The target is an LTD domain-containing protein from Chryseobacterium, possibly just one domain of it.

Target sequence: MSLEITLIENGSTPNTEKIWLQATSNINTKGYAIVDRTFDADGNISNEFRHIYILPSIDLKKDENLIIYIGSGKNEKRKFSDTKKDYYACYWGSEHCILNDKGGDTITLIQYDVITSKKALAIKK

Starting minibinder sequence: DKDTVSIDKDGNITVITLGRRFYYDREKDKGPVDFDPDELKGYRLRRERPLVFKGEAYLVQIYVDKDGNVFVLILRVKENSLREILKHYRR

Here is the predicted structure of the unmutated complex.
């Protein structure tokens, strides 16, 4: 893939947990998602709750980083303080930590296309 | 409160959530459709269900916002990612 996970950083709070991505070529991040799979007591993939983050559309140059923070914040372009290189910050928006002690075992970067999207307004009187 | 996500023998998907029914007709809703991820701003993921049909993996996702508006996405996992999803799904 033209985008890959390069580092999983665990933390004690959502905003200290991070997933690092790096572009291996000039790409747009639309059509990529991060999925987190869970397992039942027998070690099989569970049909229970899953974590997914649909990446926003961002134009990345080759070798640029996108850092996904698990917590809440503003999506924006930033600079590393030491190298002054640009990176993009994105926020998953979780109120809780989702990475485990092993971090990367269940985190997968996927490509997708959308078959359909359907909306319904809240049910009112 | 119970959500239903099911797929029939023809690959048609039914989603029932929060008093709403959504239907994906495999012969009519072929995709791909254009989708802007910013449409999910303000929504929280309520439920995600992986489904497999004829060797293709799908992710059915139910999002809800603070006002109770519902947004259902059906994603088809691209072939280069399929081994990873099927590996986790089948294990």
């Amino acid at each position: 893939m033209s985008l890959e996970i390069t580092l999983i950083e665990n933390g004690s709070t959502p905003n200290t947990e991070k997933i690092w991505l790096q572009a291996t070529s000039n790409i747009n991040t639309k059509g990529y998602a991060i999925v987190d799979r869970t397992f039942d007591a027998d070690g099989n993939i569970s049909n229970e709750f899953r974590h997914i983050y649909i990446l926003p559309s961002i134009d990345l140059k080759k070798d640029e980083n996108l850092i996904i923070y698990i917590g809440s914040g503003k999506n924006e372009k930033r600079k590393f303080s030491d190298t002054k290189k640009d990176y993009y910050a994105c926020y998953w928006g979780s109120e809780h930590c989702i990475l485990n002690d092993k971090g990367g075992d269940t985190i997968t970067l996927i490509q997708y296309d959308v078959i359909t999207s359907k909306k319904a307004l809240a049910i009112k009187k | 409160d119970k959500d239903t996500v099911s797929i029939d023998k023809d690959g048609n998907i039914t989603v029932i959530t929060l008093g709403r029914r959504f239907y994906y007709d495999r012969e009519k809703d072929k995709g791909p459709v254009d989708f802007d991820p910013d449409e999910l701003k303000g929504y929280r993921l309520r439920r995600e269900r992986p489904l497999v049909f004829k060797g293709e993996a799908y992710l059915v996702q139910i999002y809800v916002d603070k006002d109770g508006n519902v947004f259902v996405l059906i994603l088809r996992v691209k072939e280069n990612s399929l081994r990873e999803i099927l590996k986790h799904y089948r294990r």

All structures here are computed, and whether an edit helps or hurts binding is a prediction that no measurement has confirmed.

## Mutant 1: position 69

The baseline, meaning the best design so far, is initially the starting binder. The edit is N to D at position 69, in strand 6, where the asparagine rests against target L121 and hydrogen-bonds to the backbone of target A122.

The predicted effect is neutral, and the edit is not kept. D69 makes the same contacts, so this site seems to accept an added negative charge in a side chain of similar shape.

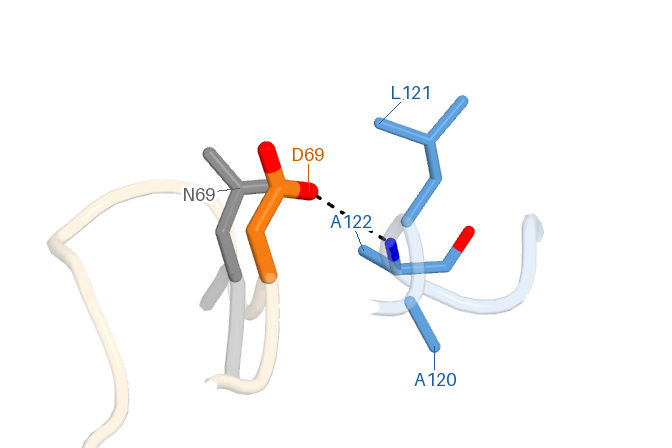
N to D at position 69 beside target A120, L121 and A122, with the old side chain gray, the new one orange and target residues blue. Dashes in these pictures mark polar contacts in a single prediction; some don't hold up in repeat predictions, and the text doesn't count them.

## Mutant 2: position 78

The edit is K to T at position 78, in a loop. The lysine shares a backbone hydrogen bond with target Q111 and lies against both Q111 and Y112.

This mutant is predicted to impair binding greatly and is discarded. T78 keeps its contacts with Q111 but no longer reaches Y112. Elsewhere, binder D34 loses its salt bridge to target K30, and binder V33 and P37 part from target T116 and P56, respectively. Lysine's long hydrocarbon stem probably covers surface that a short, branched threonine cannot, though the lost charge may also matter.

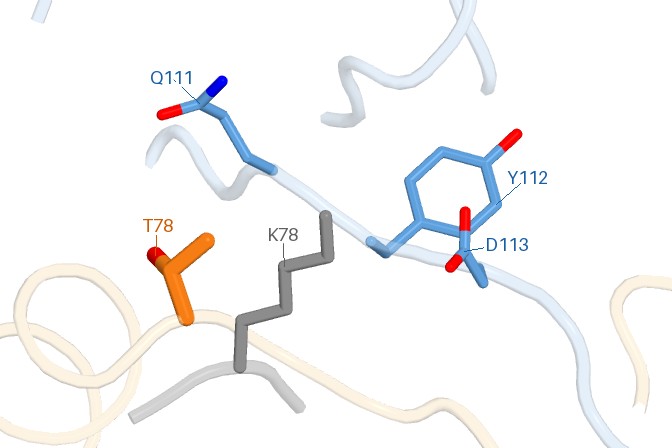
K to T at position 78, with target Q111, Y112 and D113.

## Mutant 3: position 61

In strand 5, the edit is Q to H at position 61. The glutamine touches target I52.

Predicted binding is about the same, so the baseline stands. H61 also touches I52, suggesting that either polar side chain can cover this hydrophobic residue.

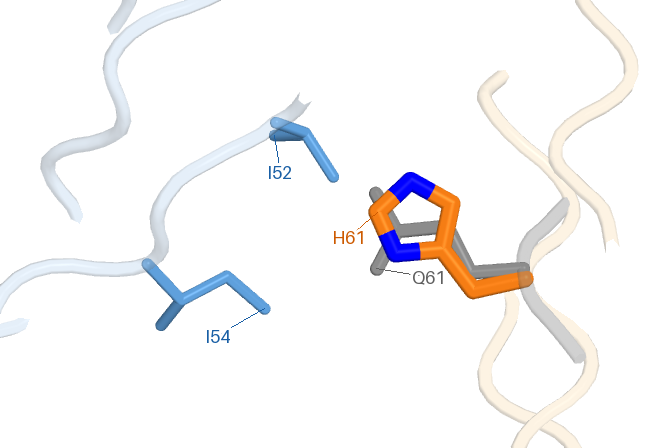
Q to H at position 61, near target I52 and I54.

## Mutant 4: position 81

The edit is S to T at position 81, in helix 1. The serine contacts target I110 and hydrogen-bonds to the backbone of target Q111.

The predicted effect is negligible, and serine stays. T81 still meets I110, but the hydrogen bond disappears, as does one from binder N80 to target Q111. Either these bonds contribute little or the added methyl group makes up for them.

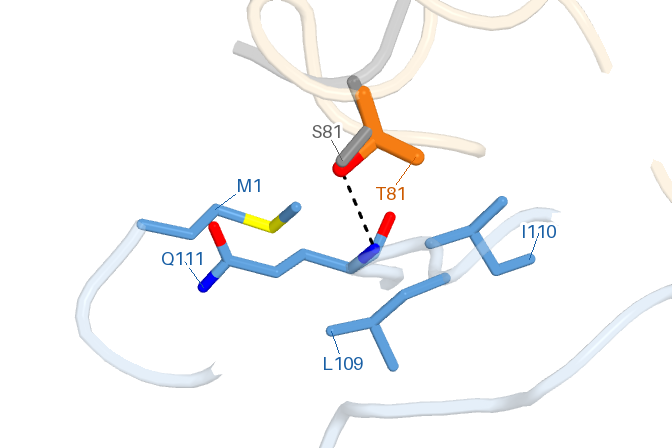
S to T at position 81, with target M1, L109, I110 and Q111.

## Mutant 5: position 71

Back in strand 6, the edit is F to L at position 71. The aromatic ring lies across target S117 and K119.

The edit is predicted to improve binding, and this mutant becomes the baseline. L71 touches only K119, and binder E84 loses contact with target T108. Fewer contacts do not explain a gain; possibly the smaller, more flexible leucine fits more easily between the paired strands of binder and target.

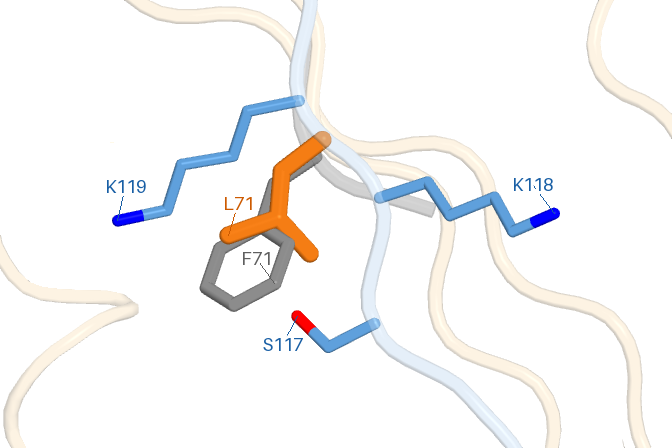
F to L at position 71, beside target S117, K118 and K119.

## Mutant 6: position 50

The edit is P to V at position 50, in strand 4. The proline sits against target R50.

Here the predicted effect is positive, and V50 joins L71 in the baseline. The valine contacts target F49 instead. Binder P37 and E84 regain target L55 and T108, respectively, while binder L73 loses target S117. Valine favors strands and supplies the backbone NH that proline lacks, so a better-formed strand may contribute alongside the new hydrophobic contact.

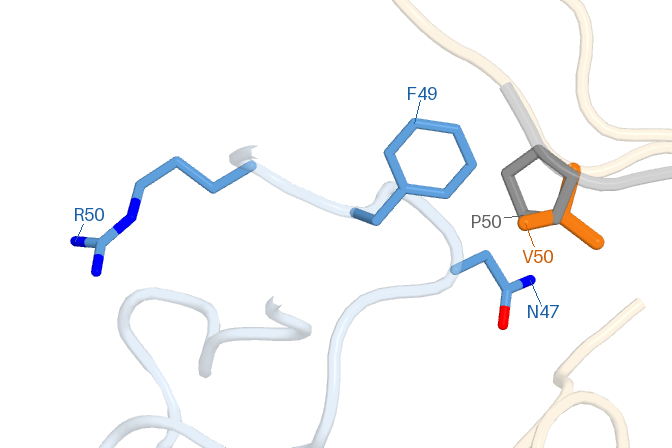
P to V at position 50, with target N47, F49 and R50.

## Mutant 7: position 29

The edit is D to I at position 29, a loop residue that forms a salt bridge with target K118.

No real change in binding is predicted, and the edit is dropped. I29 leans on target I115, and binder V50 picks up target I45. The salt bridge is gone, along with the hydrogen bond from binder Y23's backbone to target K118. Hydrophobic gains may roughly balance the polar losses.

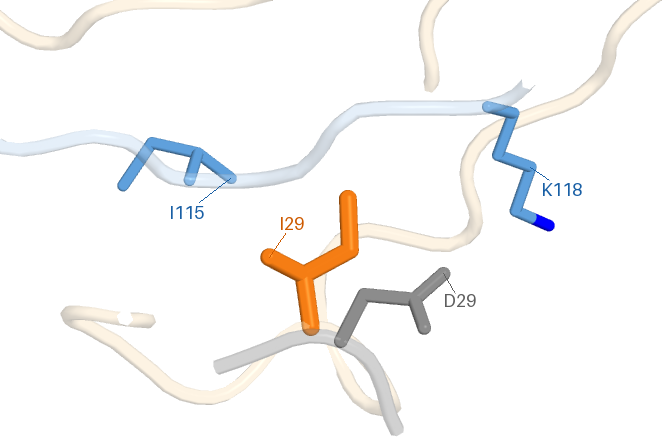
D to I at position 29, near target I115 and K118.

## Mutant 8: position 74

The edit is I to Y at position 74, in strand 6. The isoleucine pairs through its backbone with target I115 and T116 and also nestles against both.

Tyrosine is predicted to impair binding, so the baseline is unchanged. Y74 preserves the backbone pairing but contacts T116 and K118, leaving I115. Binder Y23 loses its hydrogen bond to target K118, and binder L73 loses target V114, despite new contacts from binder D29 and E48. The large ring probably crowds this part of the strand pairing.

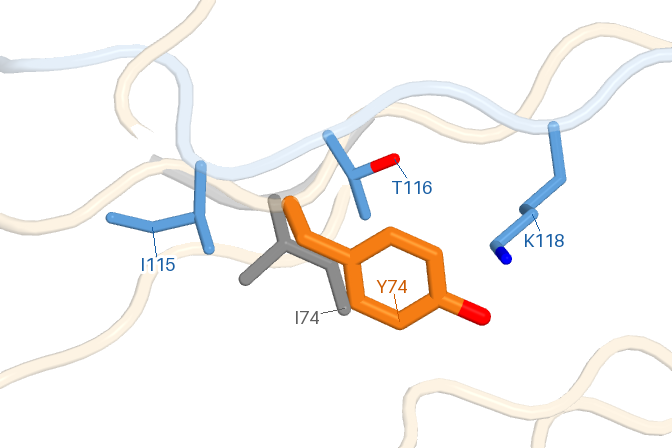
I to Y at position 74, with target I115, T116 and K118.

## Mutant 9: position 20

In strand 3, the edit is R to H at position 20. The arginine stretches over target A120, A122 and I123 and hydrogen-bonds to the backbone of target L121.

The predicted effect is neutral, and arginine is retained. H20 gives up A122 but keeps the other contacts, including the hydrogen bond. Arginine's full length and charge appear dispensable here.

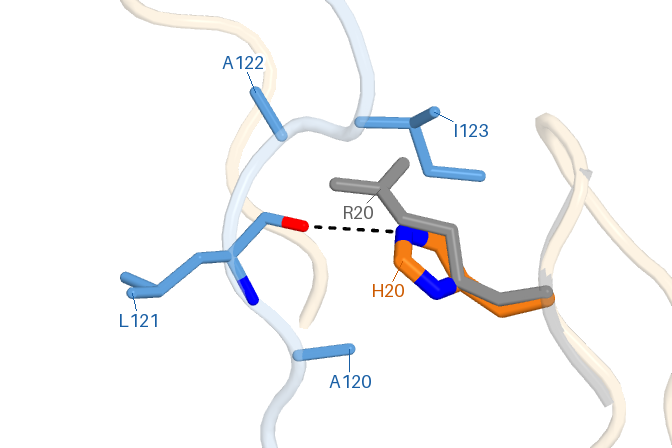
R to H at position 20, alongside target A120, L121, A122 and I123.

## Mutant 10: position 48

The edit is E to F at position 48, in strand 4. The glutamate lies against target F49 and R50.

Phenylalanine is predicted to improve binding and is carried forward with L71 and V50. F48 settles against a different set of target residues: V35, H51 and I52. Binder L73 and I74 lose their side-chain contacts with target V114 and I115, respectively. The likely gain comes from burying a largely hydrophobic patch, which suits an aromatic ring better than a carboxylate.

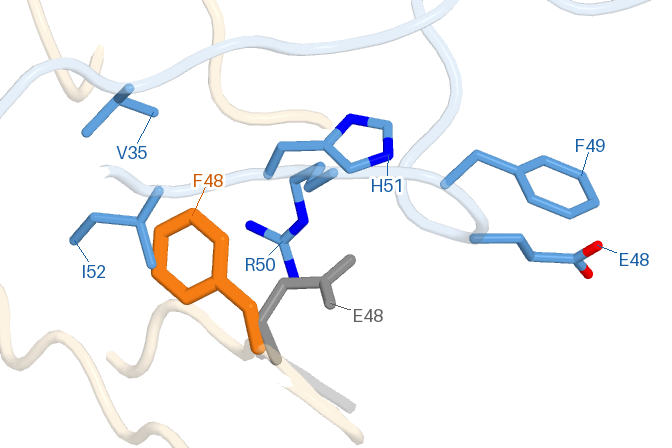
E to F at position 48, with target V35, E48, F49, R50, H51 and I52.

## Mutant 11: position 74

The edit is I to T at position 74. In the current baseline, the isoleucine pairs with the backbone of target I115 and T116, and its side chain touches T116.

Predicted binding hardly moves, and isoleucine stays. T74 keeps the backbone bonds without the side-chain contact, while binder D29 now touches target T116. Together with the tyrosine result, this suggests that the position needs backbone pairing and a compact side chain more than it needs hydrophobic contact.

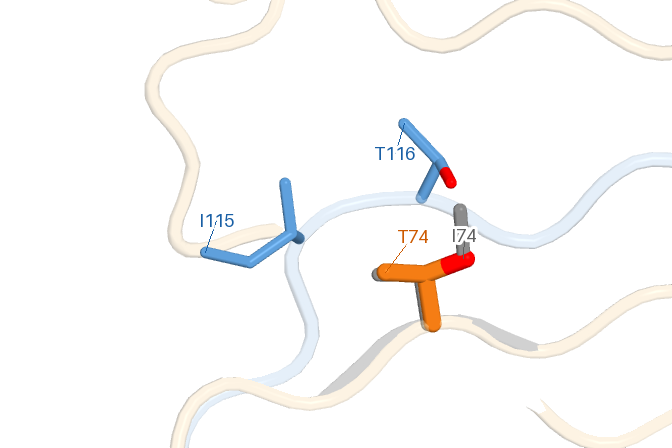
I to T at position 74, beside target I115 and T116.

## Mutant 12: position 35

The edit is F to W at position 35, in a loop, where the ring covers target V114 and S117.

The predicted effect is negligible, so the edit is set aside. W35 keeps both contacts and adds a hydrogen bond to S117. A new hydrogen bond need not bring a net gain, perhaps because its partners must give up bonds to water.

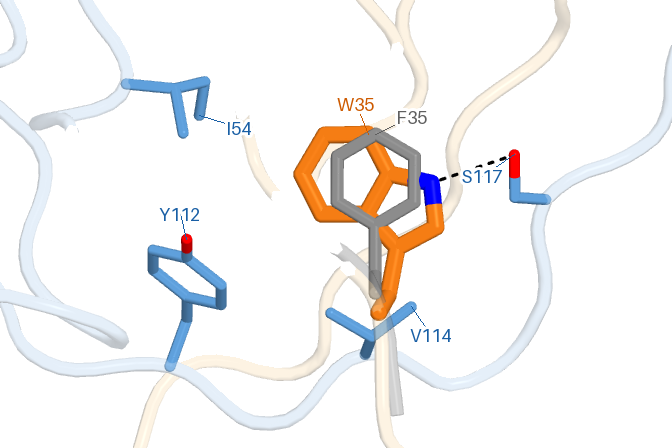
F to W at position 35, with target I54, Y112, V114 and S117.

## Mutant 13: position 89

Near the binder's C-terminus, the edit is Y to F at position 89. This loop tyrosine only grazes target R37.

The mutant is predicted to bind about as well as the baseline and does not replace it. F89 brushes target R37 and N47, and the backbone of binder H88 gains a hydrogen bond to N47. The hydroxyl seems to matter little at this fringe of the interface.

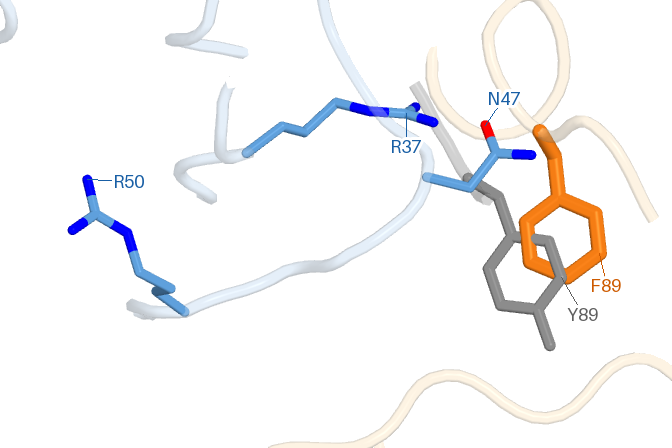
Y to F at position 89, near target R37, N47 and R50.

## Mutant 14: position 18

The edit is L to V at position 18, a loop residue in only glancing contact with target I123.

Again the predicted effect is neutral, and the baseline holds. V18 has no lasting contact with the target. The leucine probably contributes too little for its shortening to matter.

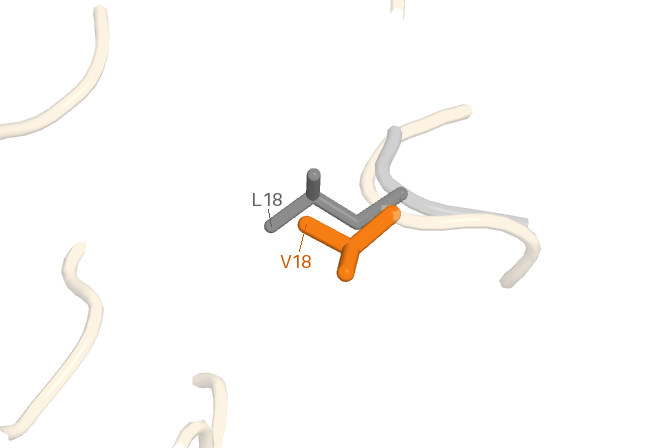
L to V at position 18, with no target residue close enough to be drawn.

## Mutant 15: position 22

The edit is F to W at position 22, in strand 3. The phenylalanine rests on target K118 and A120.

Binding is predicted to stay much the same, and the edit is not adopted. W22 covers the same residues. Binder Y23 and D29 lose their polar links to target K118, while binder I74 regains target I115 and the backbone of binder K87 bonds to target R37. The larger ring apparently rearranges contacts without a net benefit.

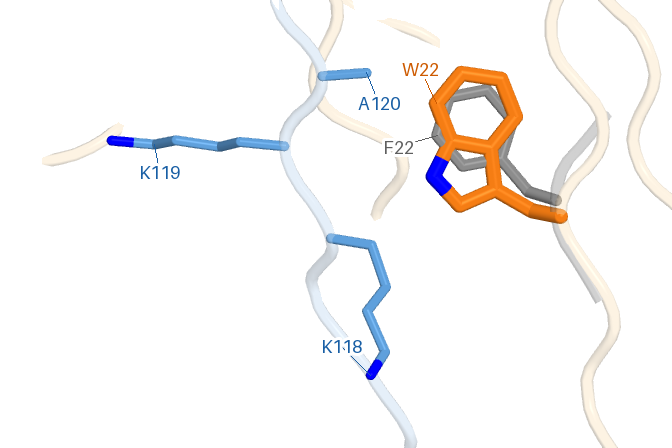
F to W at position 22, with target K118, K119 and A120.

## Mutant 16: position 32

The edit is P to I at position 32, a loop residue touching target D113.

The predicted effect is neutral, so proline remains. I32 also touches D113. Among other shifts, binder K78 gains a salt bridge to target D113, while binder D29 loses its own to target K118. These changes may cancel, and the loop does not seem to depend on proline's rigidity.

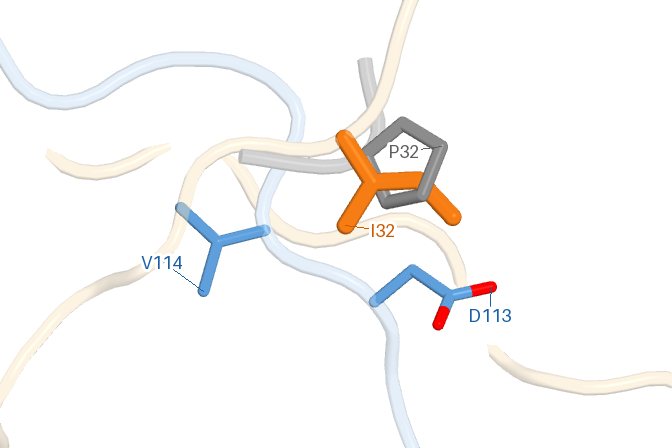
P to I at position 32, beside target D113 and V114.

## The resulting design

The best design overall is mutant 10, which combines F to L at position 71, P to V at position 50 and E to F at position 48. Relative to the starting binder, the predicted effect is strongly positive, and the interface is modelled with confidence.

Final sequence: DKDTVSIDKDGNITVITLGRRFYYDREKDKGPVDFDPDELKGYRLRRFRVLVFKGEAYLVQIYVDKDGNVLVLILRVKENSLREILKHYRR

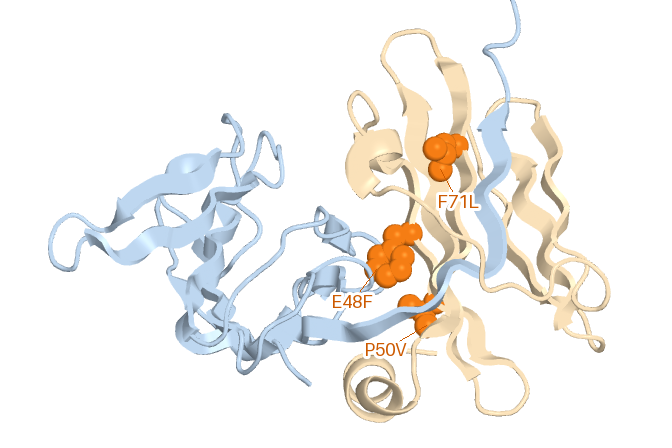
The whole final complex, with the target pale blue, the binder pale orange and the side chains that differ from the start as orange spheres.

## What the target wants

The predictions favor a binder that pairs with the target's strand from Q111 to A120, here through the backbones of binder V70, V72, I74, R76 and K78, supported by V33. Along this seam, they favor leucine over phenylalanine at position 71, a compact isoleucine or threonine at 74, and a long lysine at 78 that reaches target Y112.

They also favor hydrophobic side chains in binder strand 4: an aromatic ring at position 48 against target V35, H51 and I52, and valine in place of proline at 50. Binder D34, E39 and R76 form modelled salt bridges with target K30, K119 and D113, respectively, although no edit tests these positions directly.

Binder positions 18, 20, 22, 29, 32, 35, 61, 69, 81 and 89 tolerate the substitutions tried, with no predicted gain even from a larger ring or an extra hydrogen bond. The edits the predictions warn against are a bulky tyrosine at position 74 and, above all, shortening the lysine at 78 to threonine.